Antibody Fv designs against a bacterial alanine–tRNA ligase

The target is a bacterial alanine–tRNA ligase, the enzyme that attaches alanine to its tRNA; the sequence used may be a single domain of it.

Target sequence: MAQNLRQLLNVPVEKVTETVEKLLDEKRGLEKEIQEMRKQNAGANAGSLLEEAELIGDVHVLARQVEVQSMDEFRSMADSLRKQLNNGVAWLSAEIDGKSSLLCVVSDPLLERGLKAGELVNAVASLAEGKGGGKPHMAQAGIKAPQLLPQALNQAPDLLRQKLGL

Starting antibody Fv: VH: EVQLVESGGGLVQPGGSLRLSCAASGFTFSKFFMSWVRQAPGKGLEWVSLIYRSGAGTYYADSVKGRFTISRDNSKNTLYLQMNSLRAEDTAVYYCARVALYYTEDDPPVWGQGTLVTVSS VL: DIQMTQSPSSLSASVGDRVTITCQASQDIFFFLNWYQQKPGKAPKLLIYDATRLLTGVPSRFSGSGSGTDFTFTISSLQPEDIATYYCQQEFNDLWTFGQGTKVEIK

The site centres on a glycine-rich strand of the target (Gly132 to Lys135), a loop (Pro136 and His137) and the following strand (Met138 to Gly142). Flanking these are a helix bearing Asp72, Arg75 and Asp79, and a region bearing Asp108, Leu111, Glu112 and Lys116. Residues are numbered sequentially along each chain, without an antibody numbering scheme. All structures and changes in binding described here are computed, and none has been measured. Each design is made from, and compared with, the best so far, called the baseline.

1. Heavy-chain S54M leaves predicted affinity about the same. Ser54, in CDR-H2, hydrogen-bonds to target Glu112 through both backbone and side chain. Methionine keeps the backbone bond and rests against Glu112 in place of the side-chain bond, apparently an even exchange. The starting design remains the baseline.

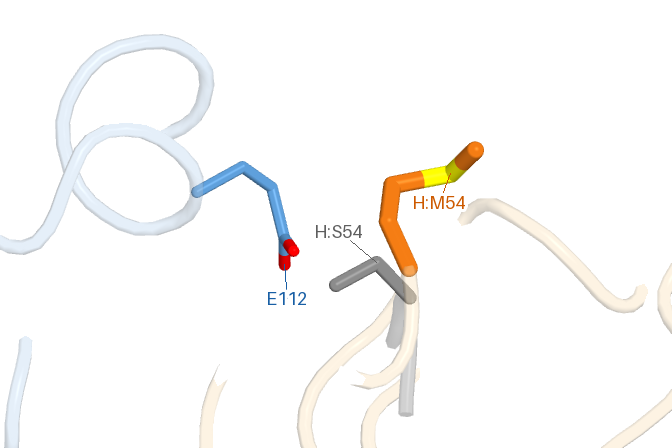
Heavy-chain S54M beside target Glu112, with the old side chain in gray, the new one in orange and target residues in blue. Only one of the repeated predictions is pictured each time, with dashes for its possible hydrogen bonds; only those that persist from model to model count as bonds in the text.

2. With light-chain R53F, predicted affinity is lower. Arg53, in CDR-L2, forms salt bridges with target Asp72 and Asp79, although it lies near the like charge of Arg75. Phenylalanine packs against target Lys39 and Arg75 but cannot pair with the aspartates, and light-chain Asp94 also loses its salt bridge to target Lys116. The added packing seems not to repay the lost charge pairing, and Arg53 stays.

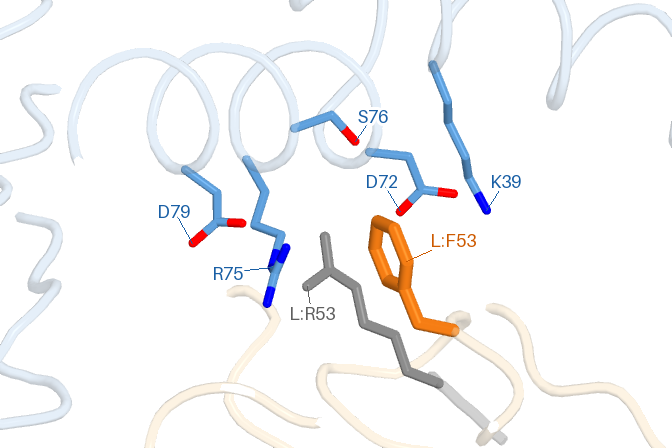
Light-chain R53F with target Lys39, Asp72, Arg75, Ser76 and Asp79.

3. Light-chain F30Y+F32H gives much lower predicted affinity. In the baseline these CDR-L1 phenylalanines cover the target's strands: Phe30 lies on Gly132 and Gln140 to Gly142, and Phe32 on Gly134, Lys135 and Met138 to Gln140. Glycines leave the backbone exposed, which suits flat rings. The more polar pair yields no reliable model of the complex, so its contacts cannot be read or the loss assigned to either replacement. Both are dropped.

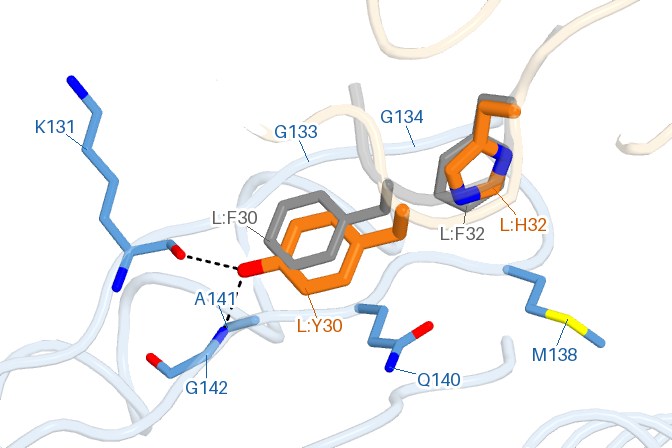
Light-chain F30Y+F32H with target Gly133, Gly134, Met138 and Gln140 to Gly142.

4. For light-chain F32Y+D50Q, predicted affinity is much lower. Tyr32 hydrogen-bonds to the backbone of target Met138 but gives up the packing that phenylalanine has on Met138 to Gln140. Gln50, in CDR-L2, keeps the backbone hydrogen bond to target Arg75 and packs against it, but lacks aspartate's salt bridge to Lys135. Either loss could account for the result, and the baseline stands.

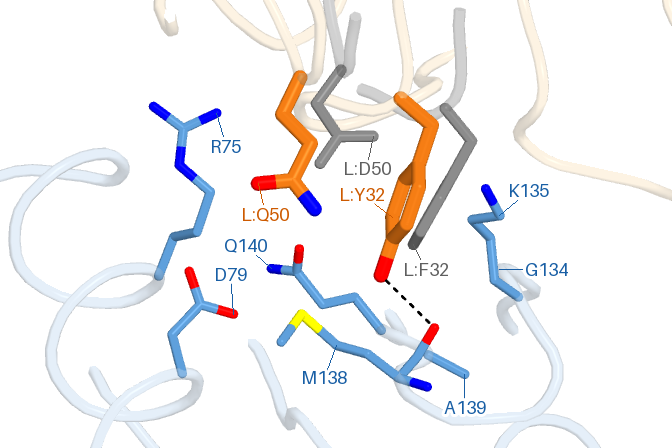
Light-chain F32Y+D50Q with target Arg75, Lys135 and Met138 to Gln140.

5. Light-chain F32S+F92S lowers predicted affinity. Phe92, in CDR-L3, lies across target Gly132 and Gly133 and makes a backbone-to-backbone hydrogen bond with Gly134. Ser92 only grazes Gly134, and Ser32 makes scant contact with Gly134 and Lys135. Heavy-chain Phe33 and Tyr52 also come away from target Pro136. The serines are probably too small to cover the strands, though their effects cannot be separated. Neither is kept.

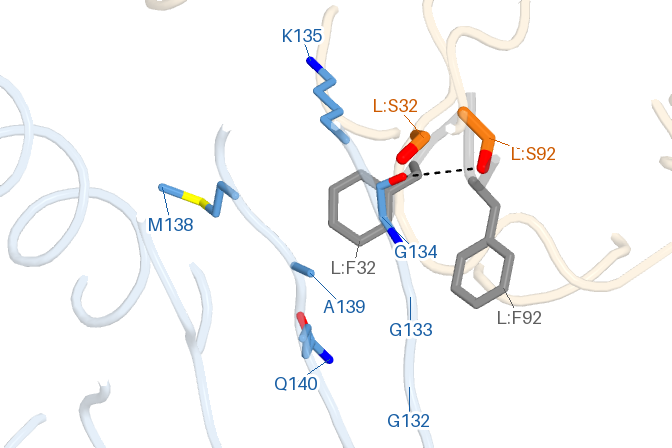
Light-chain F32S+F92S with target Gly132 to Lys135 and Met138 to Gln140.

6. Predicted affinity is much lower with light-chain F32L+N93P, and no dependable binding pose emerges. Leucine keeps position 32 hydrophobic but lacks the flat face of phenylalanine. Asn93, in CDR-L3, only brushes target Gly134, yet proline there could distort the neighbouring backbone of light-chain Phe92, which bonds to that glycine. Both explanations are conjecture, and the pair is set aside.

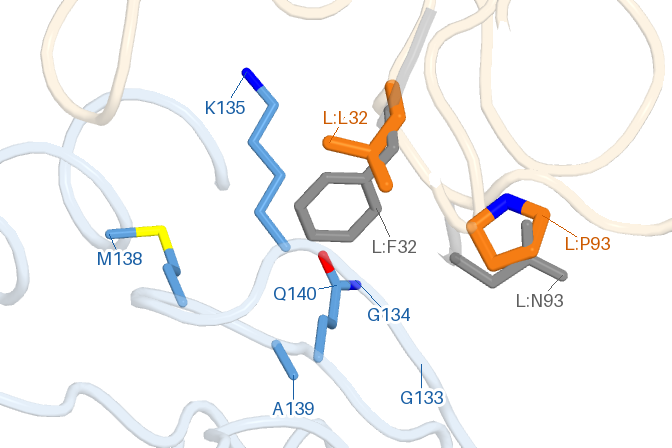
Light-chain F32L+N93P with target Gly133 to Lys135 and Met138 to Gln140.

7. Light-chain E91K makes predicted affinity much lower. Glu91, in CDR-L3, packs against target Lys135 and forms a salt bridge with it, as light-chain Asp50 also does. With lysine here, the complex cannot be modelled with confidence. The likely cause is that a positive charge now faces Lys135 where a negative one did. Glu91 is retained.

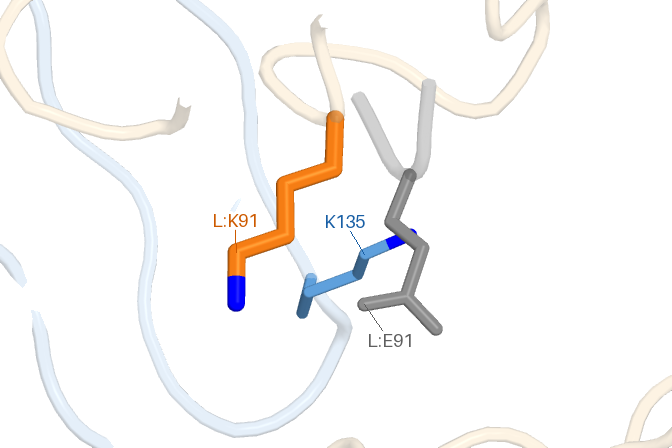
Light-chain E91K with target Lys135.

8. Heavy-chain S54E + light-chain F32H has lower predicted affinity. Glu54 makes no lasting contact with the target, perhaps because it is repelled by Glu112, to which serine bonds. Its neighbour, heavy-chain Arg53, loses the salt bridge to target Asp108. His32 packs on target Gly134 and Gln140 and hydrogen-bonds to Gln140, but covers less of the site than phenylalanine. Either replacement may contribute, and neither is carried forward.

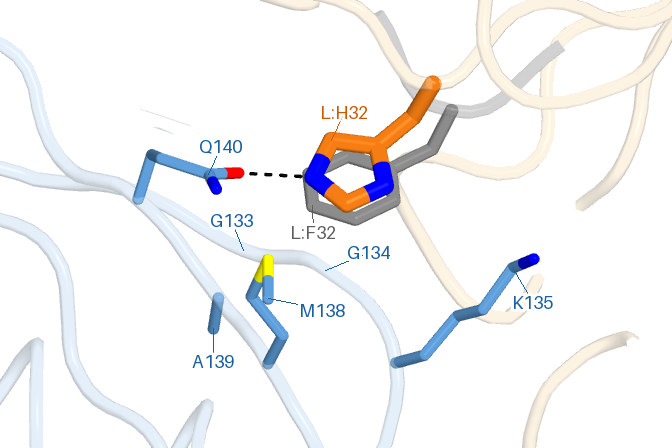
Light-chain F32H with target Gly134, Lys135 and Met138 to Gln140.

9. With heavy-chain R53N + light-chain T52N, predicted affinity is higher. In CDR-L2, Thr52 hardly reaches target Arg75, whereas Asn52, whose amide can both donate and accept, hydrogen-bonds to Asp72 and Arg75. In CDR-H2, Arg53 packs on target Asp108 and Glu112 and pairs with Asp108, while Asn53 only skims Glu112.

The heavy chain's other contacts shift too. Tyr52 leaves target Pro136 and Ser54 releases Glu112, while CDR-H3 engages further: Leu101 and Tyr102 pack on target Leu111, and Tyr102 hydrogen-bonds to Glu112. The gain may come from the new light-chain bonds, the heavy-chain rearrangement or both. This design becomes the baseline.

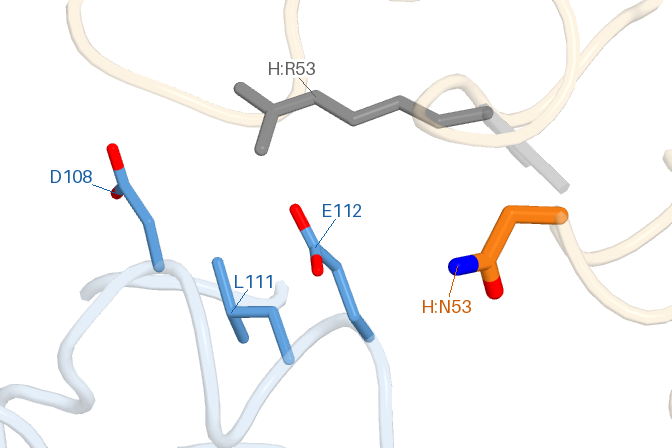
Heavy-chain R53N with target Asp108, Leu111 and Glu112.

10. Light-chain R53N results in much lower predicted affinity. In the new baseline, light-chain Arg53 packs along target Arg75 and forms a salt bridge with Asp79. The short, neutral asparagine does neither, which probably explains much of the loss. Heavy-chain Leu101 also leaves target Leu111, and heavy-chain Thr104 loses a hydrogen bond to Lys135. The arginine stays.

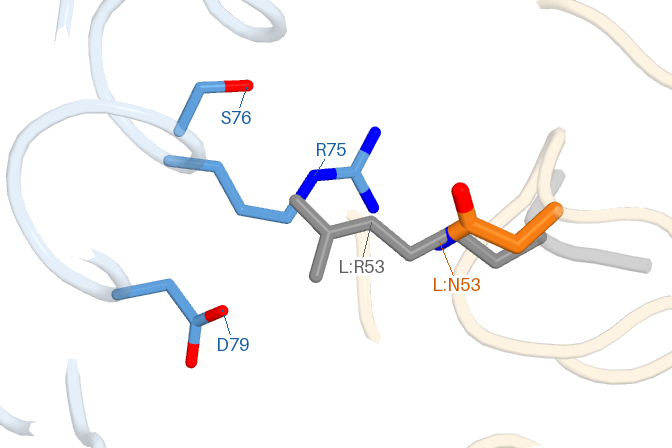
Light-chain R53N with target Arg75, Ser76 and Asp79.

11. For light-chain R53K, predicted affinity is much lower. Lysine keeps the salt bridge to target Asp79 and remains near the like charge of Arg75, but no longer packs against it. Heavy-chain Leu101 loses its backbone hydrogen bond to target His137, and light-chain Phe30 leaves Gly142. Of the side chains tried here, only arginine combines positive charge with a flat group able to stack, which may explain the preference, though the contacts hardly account for so large a drop. The baseline is unchanged.

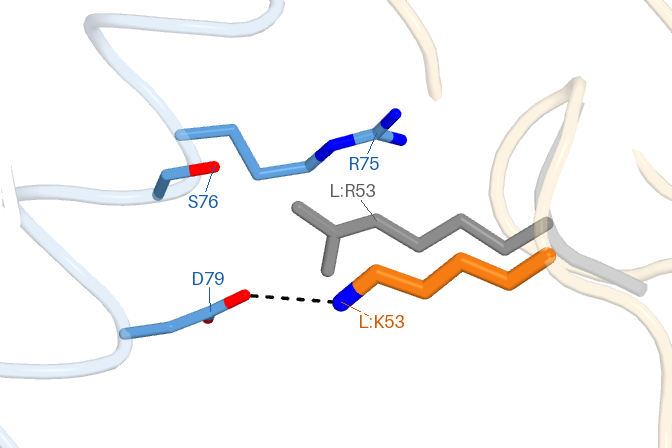
Light-chain R53K with target Arg75, Ser76 and Asp79.

12. Predicted affinity is lower for light-chain F92Y. Tyrosine preserves the packing on target Gly132 and Gly133 and the backbone bond with Gly134, and adds hydrogen bonds to the backbone of Gly133 and Gln140. Nearby, light-chain Phe30 loses contact with target Gly142. The hydroxyl may cost more to bury than its bonds return, or it may nudge the adjacent ring. Phe92 is kept.

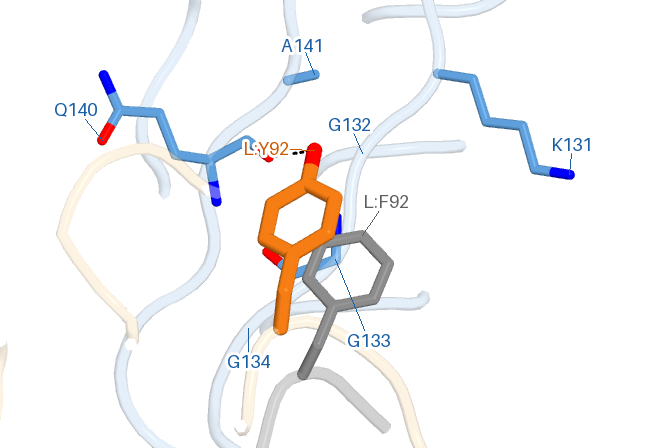
Light-chain F92Y with target Gly132 to Gly134, Gln140 and Ala141.

13. Light-chain Y49D lowers predicted affinity. Tyr49, a framework residue just before CDR-L2, has only marginal contact with target Lys135. Aspartate forms a salt bridge with that lysine, but heavy-chain Thr104 loses its hydrogen bond to it. Since light-chain Asp50 and Glu91 already pair with Lys135, another acid may offer little in return for the lost ring. The replacement is discarded.

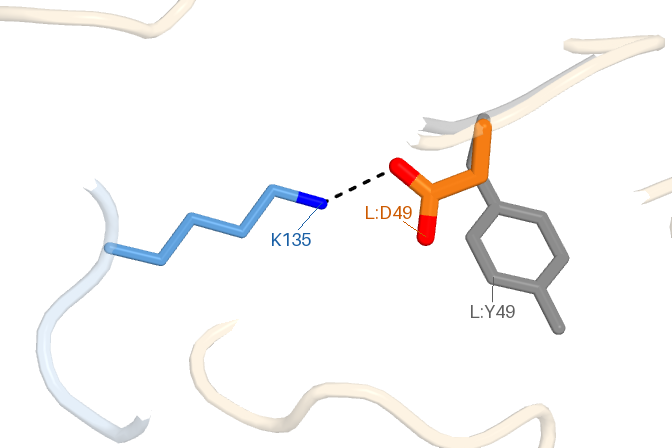
Light-chain Y49D with target Lys135.

14. With light-chain N52K, predicted affinity is much lower. Asparagine's hydrogen bonds to target Asp72 and Arg75 disappear, and lysine makes only a glancing contact with Asp72. A new salt bridge between light-chain Asp50 and target Arg75 does not compensate. A short, neutral amide appears to suit these oppositely charged residues better than a long cation, which Arg75 may repel. Asn52 remains.

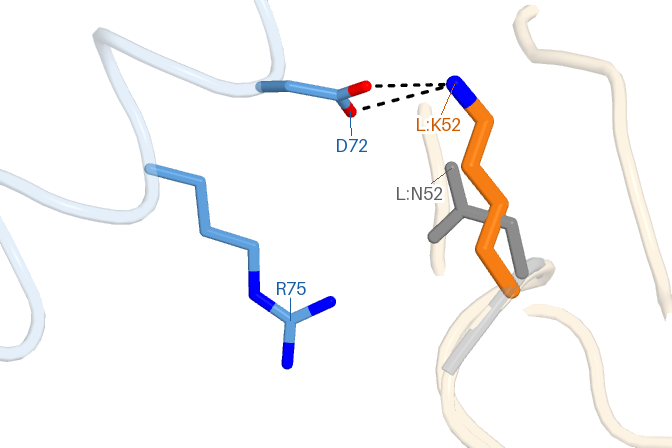
Light-chain N52K with target Asp72 and Arg75.

15. Light-chain Y49H gives lower predicted affinity. Like tyrosine, histidine scarcely meets target Lys135, and the contact changes fall in CDR-H3: heavy-chain Leu101 leaves target Pro136, Tyr103 leaves Asp79, and Thr104 loses its bond to Lys135. That last bond is also lost with Y49D, suggesting that light-chain Tyr49 helps to position CDR-H3. The tyrosine is retained.

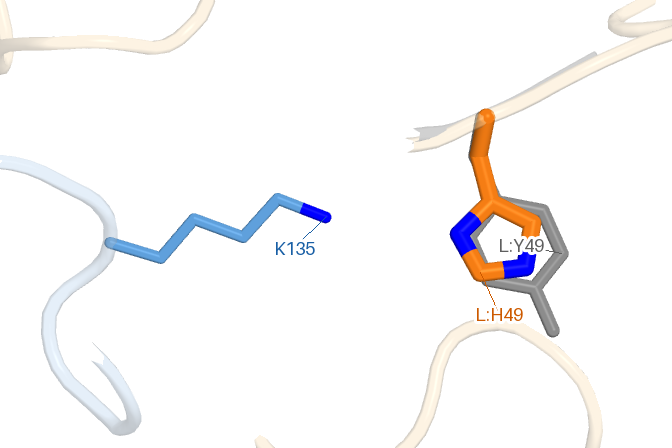
Light-chain Y49H with target Lys135.

16. For heavy-chain Y52F, predicted affinity is higher. Tyr52, in CDR-H2, packs against target Lys116 in the baseline, and phenylalanine does the same. The only other change is the loss of the backbone hydrogen bond from heavy-chain Leu101 to target His137, so the contacts do not explain the gain. Removing a hydroxyl that has no bonding partner on the target may make the ring easier to bury. The replacement is carried forward.

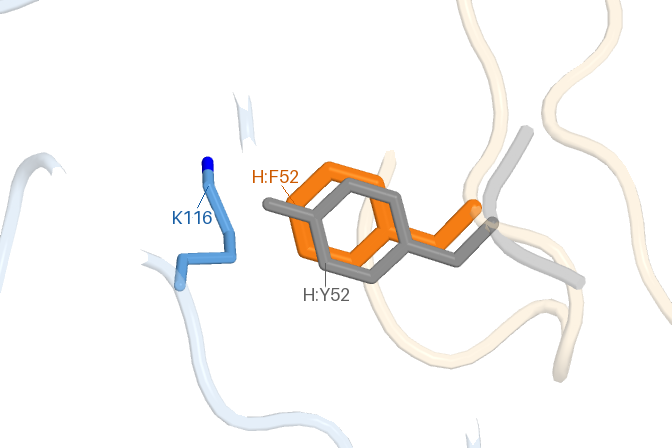
Heavy-chain Y52F with target Lys116.

The best design overall is design 16, which carries heavy-chain Y52F+R53N and light-chain T52N. Its predicted affinity is much higher than that of the starting Fv, and its interface is modelled with confidence.

Final sequence: VH: EVQLVESGGGLVQPGGSLRLSCAASGFTFSKFFMSWVRQAPGKGLEWVSLIFNSGAGTYYADSVKGRFTISRDNSKNTLYLQMNSLRAEDTAVYYCARVALYYTEDDPPVWGQGTLVTVSS VL: DIQMTQSPSSLSASVGDRVTITCQASQDIFFFLNWYQQKPGKAPKLLIYDANRLLTGVPSRFSGSGSGTDFTFTISSLQPEDIATYYCQQEFNDLWTFGQGTKVEIK

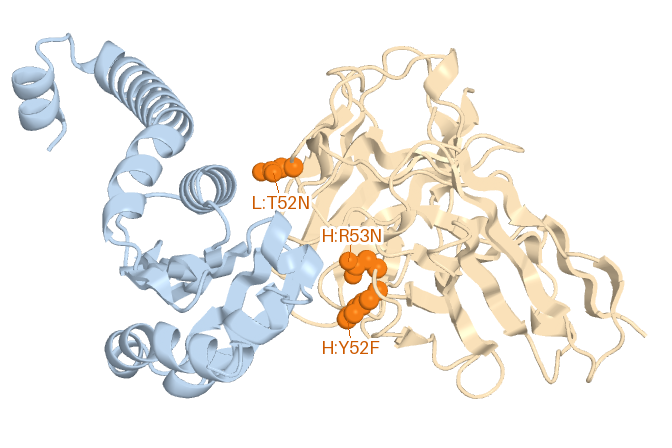
The final complex, with the target in pale blue, the Fv in pale orange and the side chains that differ from the start as orange spheres.

Against this target, the predictions favor flat, nonpolar rings over the glycine-rich strands, supplied by light-chain Phe30, Phe32 and Phe92. Smaller or more polar side chains there give lower predicted affinity, although only position 92 is tested alone. Target Lys135 is best met by light-chain Glu91 and Asp50, with a hydrogen bond from heavy-chain Thr104 and tyrosine left at light-chain 49. The helix bearing Asp72, Arg75 and Asp79 favors a neutral amide at light-chain 52 and arginine at light-chain 53.

On the heavy chain, the predictions favor phenylalanine at 52 against target Lys116, and position 54 accepts serine or methionine in the starting design. In the final model, heavy-chain Phe33, Leu101 and Tyr102 cover target Pro136 and Leu111, and heavy-chain Lys31 pairs with Glu112, though these positions are never varied. The changes to avoid are lysine at light-chain 52, 53 or 91, loss of ring coverage on the strands, and polar groups added merely for another hydrogen bond or salt bridge, which at light-chain 92 and 49 come with lower predicted affinity.